# Designing a minibinder against a Vibrio phage connector protein

The target is the phage gp6-like head-tail connector protein from Vibrio.

Target sequence: MLDLVKVKNQCSIDDDITEHDQQLTLYLSAAKRAVENYLNRPVYWTQEEVPQDPELVPENAFVAREDTELAVLLLIGHWFAHREAVTENSVKTLPLGVSFLLDFDRDINL

Starting binder: SYREEMVRKMIDGLRDMLRKLRAGEATKTEYLELKQAIEMFMQLYPSFFTEASAREIRSLIAQSDAVVAQ

Here is the predicted structure of the unmutated complex.
């Protein structure tokens, strides 16, 4: 499960250091959106988020797993290390390692 | 299975990258980004890998490292 503890570990920040918590929370939200956009699928980040009514679940819905979660962590670590604002270009042009992890599950149907 | 397909994807990706590096068709930066993703995955999820698949991945990385050092 993706949480701020995992994000801080990715960025080499001790759990008790809270100076970056707001920025890392924004990065986590942005990275999730970037991954969802790249996969071109609705993404549930935990099994608990999946609606119990199957009629509410899109046919191409995807539940995040190990490669999906690592892609998010790598992207956050990339942005944090470079201290860059998230731009349209940085969201559209993912690092090769991130796109490599995601391509397996990408929905390219047109 | 998902686990077996993921490991196969990593091996195939490294083989393709090594071919591209030898041909001058990939950059060192592109290789290092792929290497980081695969090494981090192996560190976090070692149960996906057998001794044989881990050895193959490490061999491909060693060969690719040697190319980019030239």

All structures and outcomes here are computed predictions, and none has been tested experimentally.

## 1. Y2K

The binder's Y2, in its first helix, rests against target F104. Is the Y2K candidate predicted to bind more strongly than the starting design?

No, it appears comparable, so the starting design remains the current lead. K2 also lies against F104, and binder Y45 gains contact with target D67. Lysine's long carbon chain may stand in for the ring.

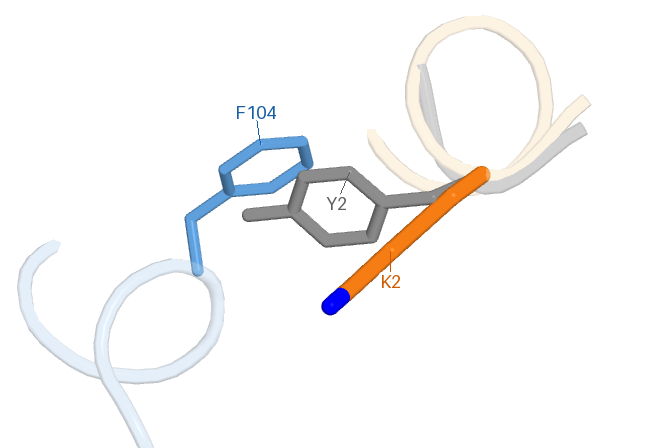
Y2K beside target F104, with the old binder laid onto the new pose (old side chain gray, new one orange, target residues blue). Throughout, dashed lines are the polar contacts of just the one model drawn; the discussion ignores those that don't recur across predictions.

## 2. E5R and E33G

Binder E5 has no steady target contact, while E33, in the second helix, only grazes target P95 and G97. Are E5R and E33G together expected to make the binder stickier?

No, it looks about equally sticky, and neither mutation is kept. R5 finds no lasting partner, G33 just brushes G97, and binder Y2 leaves target F104. Neither glutamate seems to contribute much in this design.

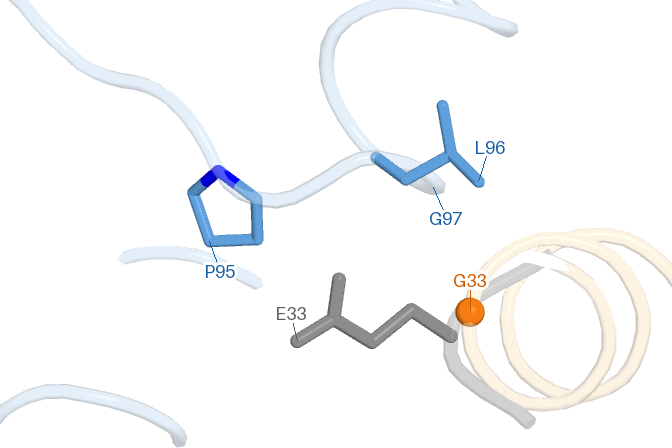
E33G with target P95, L96 and G97.

## 3. Y2F

Y2F removes the hydroxyl from the binder ring that touches target F104. Is it tolerated without loss of predicted affinity?

Yes, computed affinity is essentially unchanged, and the current lead stays. F2 sits against target R65 and D67 instead, suggesting that the ring has more than one resting place.

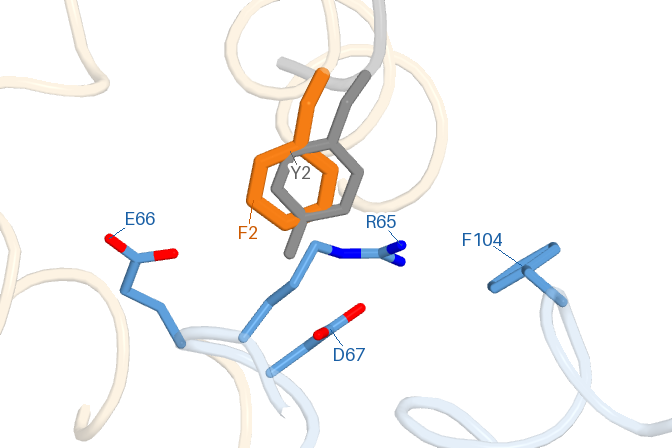
Y2F with target R65, E66, D67 and F104.

## 4. K9R and E51P

K9, in the binder's first helix, touches target F100, while E51, in its third, has no steady target contact. Is the candidate with K9R and E51P predicted to bind more strongly?

Yes, it appears to, and both mutations enter the current lead. R9 lies against target F104, which binder Y2 leaves, and binder E33 meets target L96. Arginine's flat end may suit an aromatic neighbor. P51 makes no lasting contact but could affect the binder's shape, so neither mutation can take sole credit.

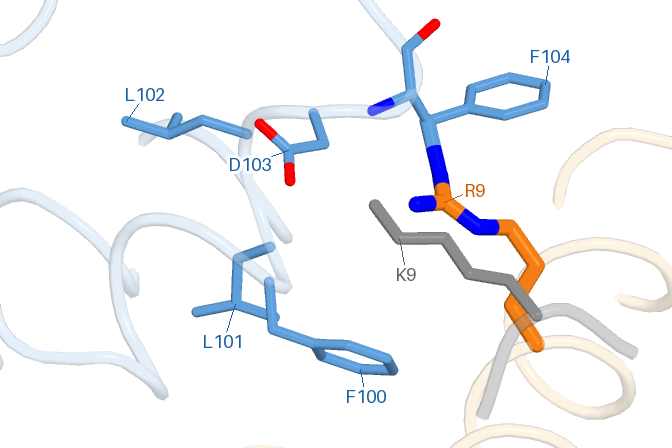
K9R with the target stretch from F100 to F104.

## 5. R9F and G13D

Binder R9 leans on target F104, and G13, one helical turn along, grazes target F100. Do R9F and G13D make the modelled binder stickier?

No, it is predicted to be far less sticky, and the pair is dropped. No reliable bound arrangement emerges. Aspartate could be unwelcome beside the nonpolar F100, but this candidate cannot separate the two mutations.

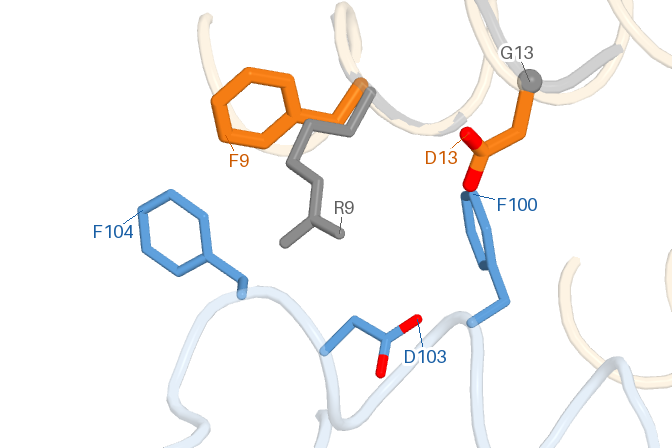
R9F and G13D laid onto the earlier design's pose, with target F100, D103 and F104.

## 6. R9F

R9F alone replaces the binder arginine that touches target F104, leaving G13 intact. Is it tolerated without loss of predicted affinity?

No, computed affinity falls steeply, and the current lead keeps R9. The binder again cannot be placed with confidence, so contacts offer no explanation. In this sequence, R9F causes a large loss even without G13D.

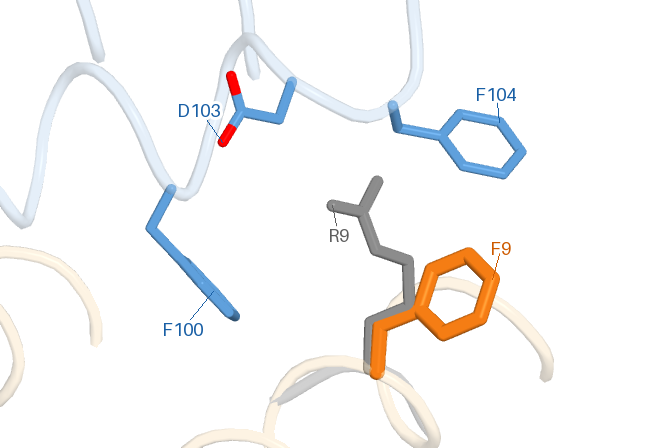
R9F laid onto the earlier design's pose, with target F100, D103 and F104.

## 7. L44K

L44, in the binder's second helix, lightly brushes target L70. Is the L44K candidate predicted to bind more strongly?

No, it appears to bind far more weakly and is set aside. Its placement on the target is uncertain. A charge may be costly beside nonpolar L70, or the leucine may support the binder's own fold.

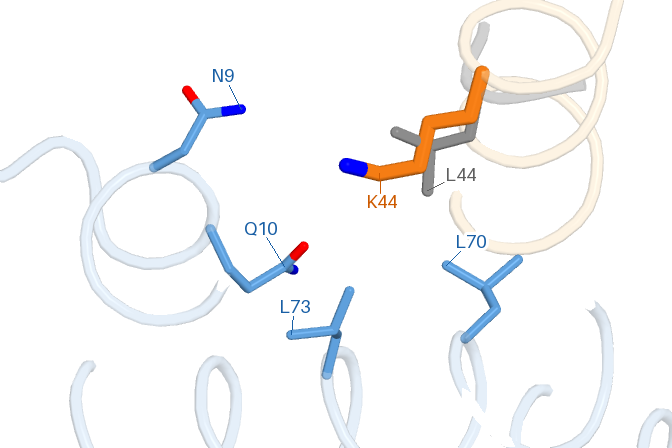
L44K with target N9, Q10, L70 and L73.

## 8. Y2R

In the current lead, binder Y2 touches target R65 and D67, hydrogen bonding to the latter's side chain and backbone. Is Y2R expected to make the binder stickier?

No, it comes out about equally sticky, so Y2 stays. The binder shifts: its R2 and R3 meet target F104, its R9 leaves F104 for a salt bridge with target D103, and its E33 hydrogen bonds to target H78. Binder M6 and E30 lose contacts, and the gains and losses may roughly cancel.

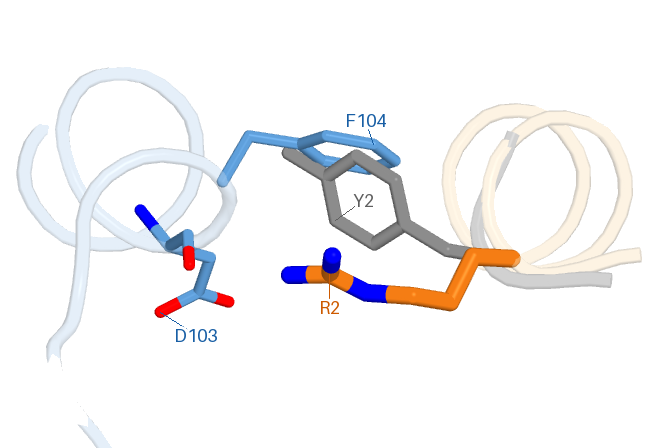
Y2R with target D103 and F104, the old binder laid onto the new pose.

## 9. M6L

M6, in the binder's first helix, sits against target D67. Is M6L tolerated without loss of predicted affinity?

Yes, and computed affinity even improves, so L6 joins the current lead. It also touches D67, and the contacts do not explain the gain. Branched, less flexible leucine may hold this part of the interface steadier than methionine does.

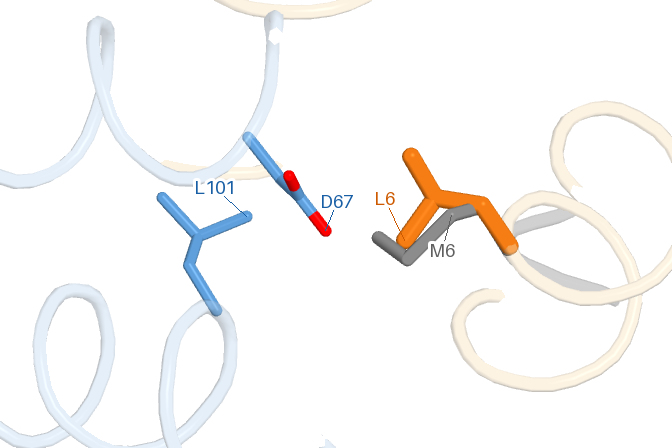
M6L with target D67 and L101.

## 10. R9F alongside L6

With L6 in place, binder R9 touches target F104 and hydrogen bonds to the backbone of target F100. Is this R9F candidate predicted to bind more strongly?

Yes, it appears to bind more strongly and becomes the current lead. F9 nestles against target F100, D103 and F104. Binder Y2 and L6 also reach F104, and binder L34 meets target L96.

Clustering of aromatic rings plausibly helps, but only in the appropriate setting. Candidate 6 differs solely in having M6, so leucine, a turn away from F9, may be what lets the ring settle.

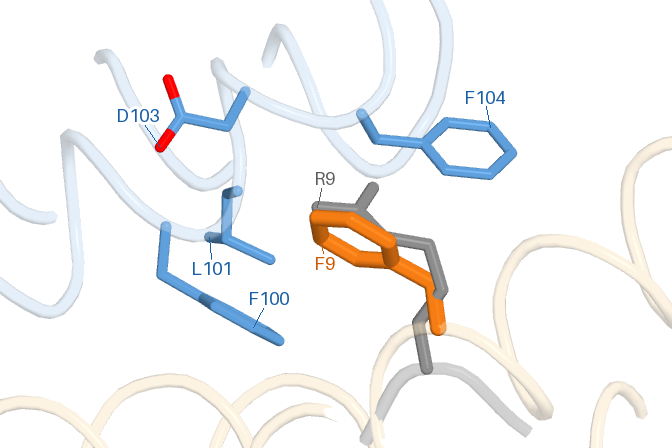
R9F with target F100, L101, D103 and F104.

## 11. R19A

R19, farther along the binder's first helix, makes no lasting contact with the target. Does R19A make the modelled binder stickier?

No, it is predicted to be much less sticky, and R19 stays. A19 has no steady contact either, yet the binder shifts. Its Y2 loses contact with target R65 and hydrogen bonds to target E66 and the D67 backbone, bonding to target D103 instead. The effect is presumably indirect, perhaps through the binder's fold.

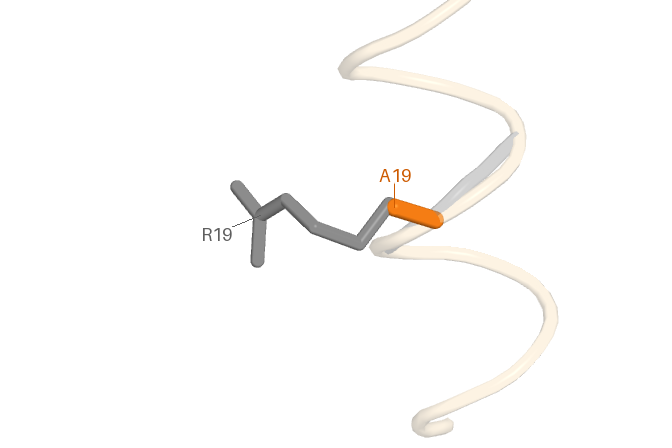
R19A, the old binder laid onto the new pose, with no target residue close enough to draw.

## 12. E30L

E30, in the binder's second helix, rests on target L96. Is E30L tolerated without loss of predicted affinity?

No, computed affinity drops, and E30 is retained. L30 still touches L96, but binder L34 loses that contact, binder Q36 leaves target L74, and binder Y2 loses its hydrogen bond to the target's D67 backbone. Pairing two leucines seems natural, yet here it may disturb the wider fit.

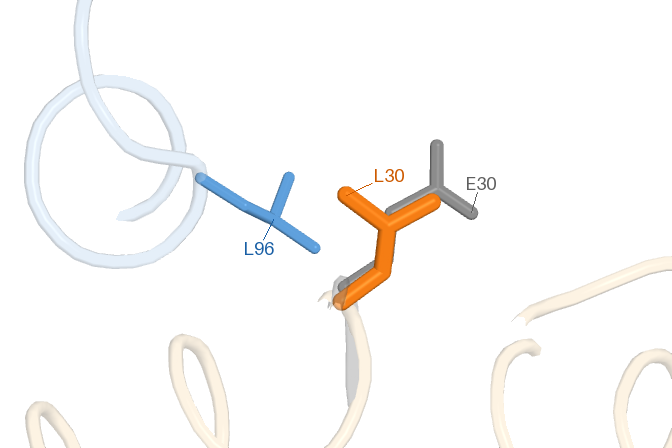
E30L with target L96.

## 13. M40W

M40, in the binder's second helix, lies against target L70. Is the M40W candidate predicted to bind more strongly?

No, it appears far weaker and is discarded. With no dependable model of the complex, the cause is uncertain, but rigid, bulky tryptophan probably cannot fit where flexible methionine does.

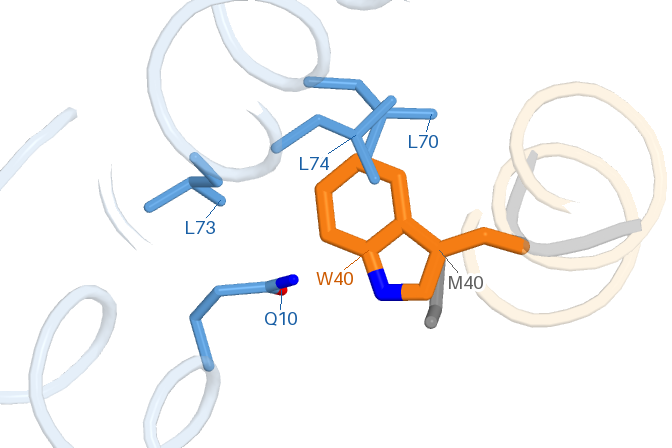
M40W laid onto the earlier design's pose, with target Q10, L70, L73 and L74.

## 14. Y2H and A37V

Binder Y2 now touches target R65, D67 and F104, and hydrogen bonds to the side chains and backbones of target E66 and D67. Binder A37 sits against target G97 and L101. Are Y2H and A37V expected to make the binder stickier?

No, it looks far less sticky, and neither is kept. H2 touches R65 and F104 and hydrogen bonds to R65, but lacks the bonds to E66 and D67. V37 keeps alanine's partners, while binder M10 and L34 lose target F100 and L96, respectively. The missing bonds, crowding by valine, or both could be responsible.

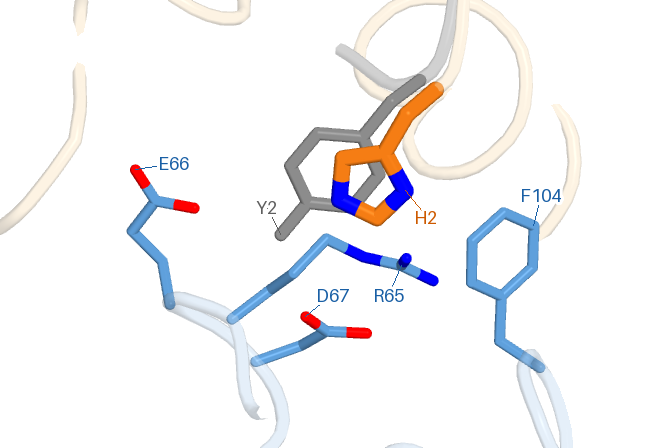
Y2H with target R65, E66, D67 and F104.

## 15. L6M and A37L

Binder L6 contacts target D67 and F104, while binder A37 faces target G97 and L101. Are L6M and A37L tolerated without loss of predicted affinity?

No, computed affinity falls sharply, and the current lead stands. M6 keeps the same partners and L37 adds target F100, but binder M10 loses F100 and binder Y2 loses a hydrogen bond to target E66. L37 may crowd the interface, although restoring M6 beside F9, the pairing in candidate 6, could explain the loss by itself.

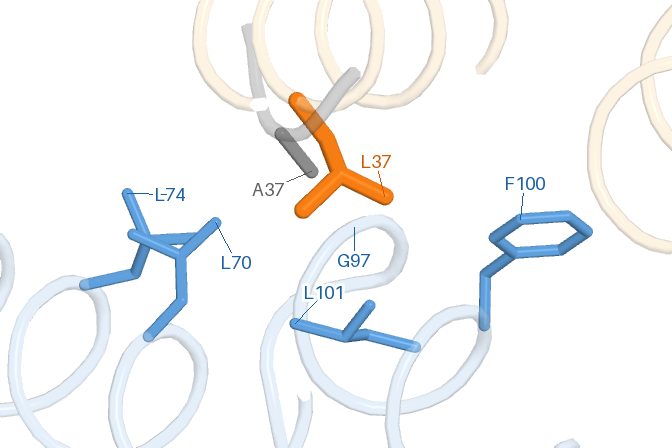
A37L with target L70, L74, G97, F100 and L101.

## 16. F9S and E33D

Binder F9 touches target F100, D103 and F104. Binder E33 touches target P95 and hydrogen bonds to the backbone of target L96. Is the candidate with F9S and E33D predicted to bind more strongly?

No, it appears to bind much more weakly and is not adopted. The binder shifts, leaving S9 with only F100 and D33 against target L74. Losing the ring probably matters, though the shorter acid's missing backbone bond may contribute.

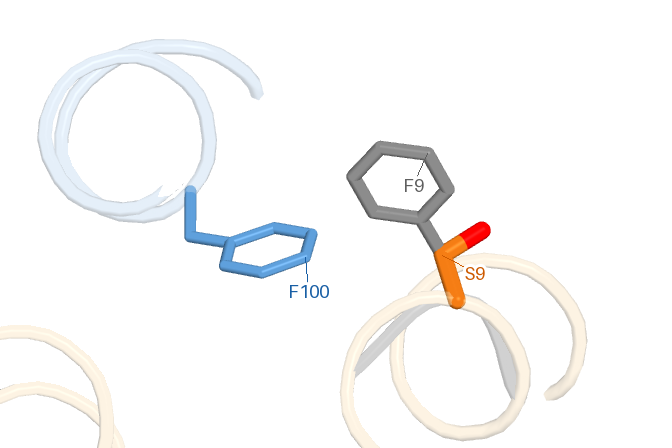
F9S with target F100, the old binder laid onto the new pose.

## 17. F9D

F9D puts an aspartate where the binder's ring meets target F100, D103 and F104. Does it make the modelled binder stickier?

No, it is predicted to be far less sticky, so F9 stays. D9 touches only F100, the binder shifts, and its Y2 loses contacts along target R65 to D67. A short, negative side chain probably covers the aromatic patch poorly and may be repelled by D103.

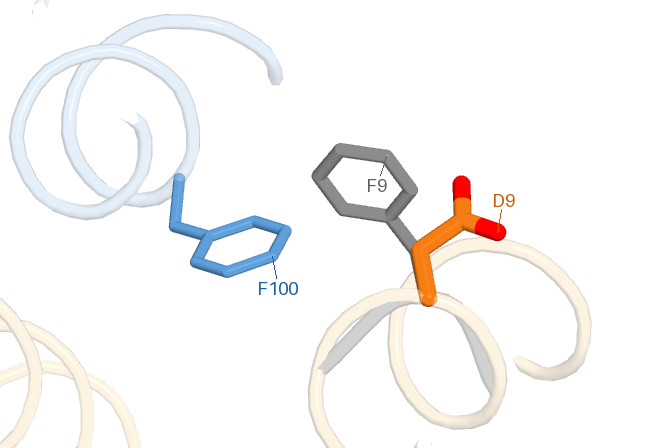
F9D with target F100, the old binder laid onto the new pose.

## What the predictions favor

The best design is candidate 10: SYREELVRFMIDGLRDMLRKLRAGEATKTEYLELKQAIEMFMQLYPSFFTPASAREIRSLIAQSDAVVAQ

It carries M6L, K9F (by way of R9) and E51P. It is predicted to bind far better than the starting design, with a confidently modelled interface.

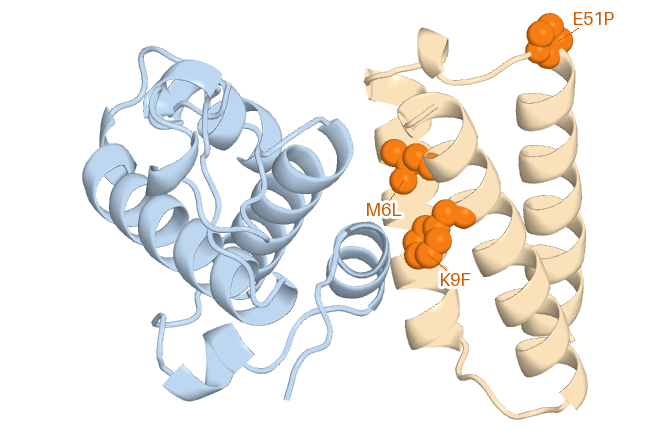
The whole final complex, with the target pale blue, the binder pale orange and side chains that differ from the start as orange spheres.

The predictions favor nonpolar cover for target L70, L96, F100, L101 and F104. On the binder's first helix, that means leucine at 6 together with phenylalanine at 9, with M10 alongside on target F100. Binder Y2 hydrogen bonds to target E66 and D67, although lysine, phenylalanine and arginine do comparably in earlier leads.

On the binder's second helix, L34 and I38 meet target F100, small A37 fits against target G97 and L101, and M40 and F41 cover target L70. Glutamates at binder positions 30 and 33 border target L96. Alanine is the safest choice at 37, though larger residues appear only in paired mutations.

The predictions disfavor binders with F9 beside M6, aspartate at 9, leucine at 30, tryptophan at 40 or lysine at 44. They also favor arginine over alanine at 19, even though neither has a steady contact with the target.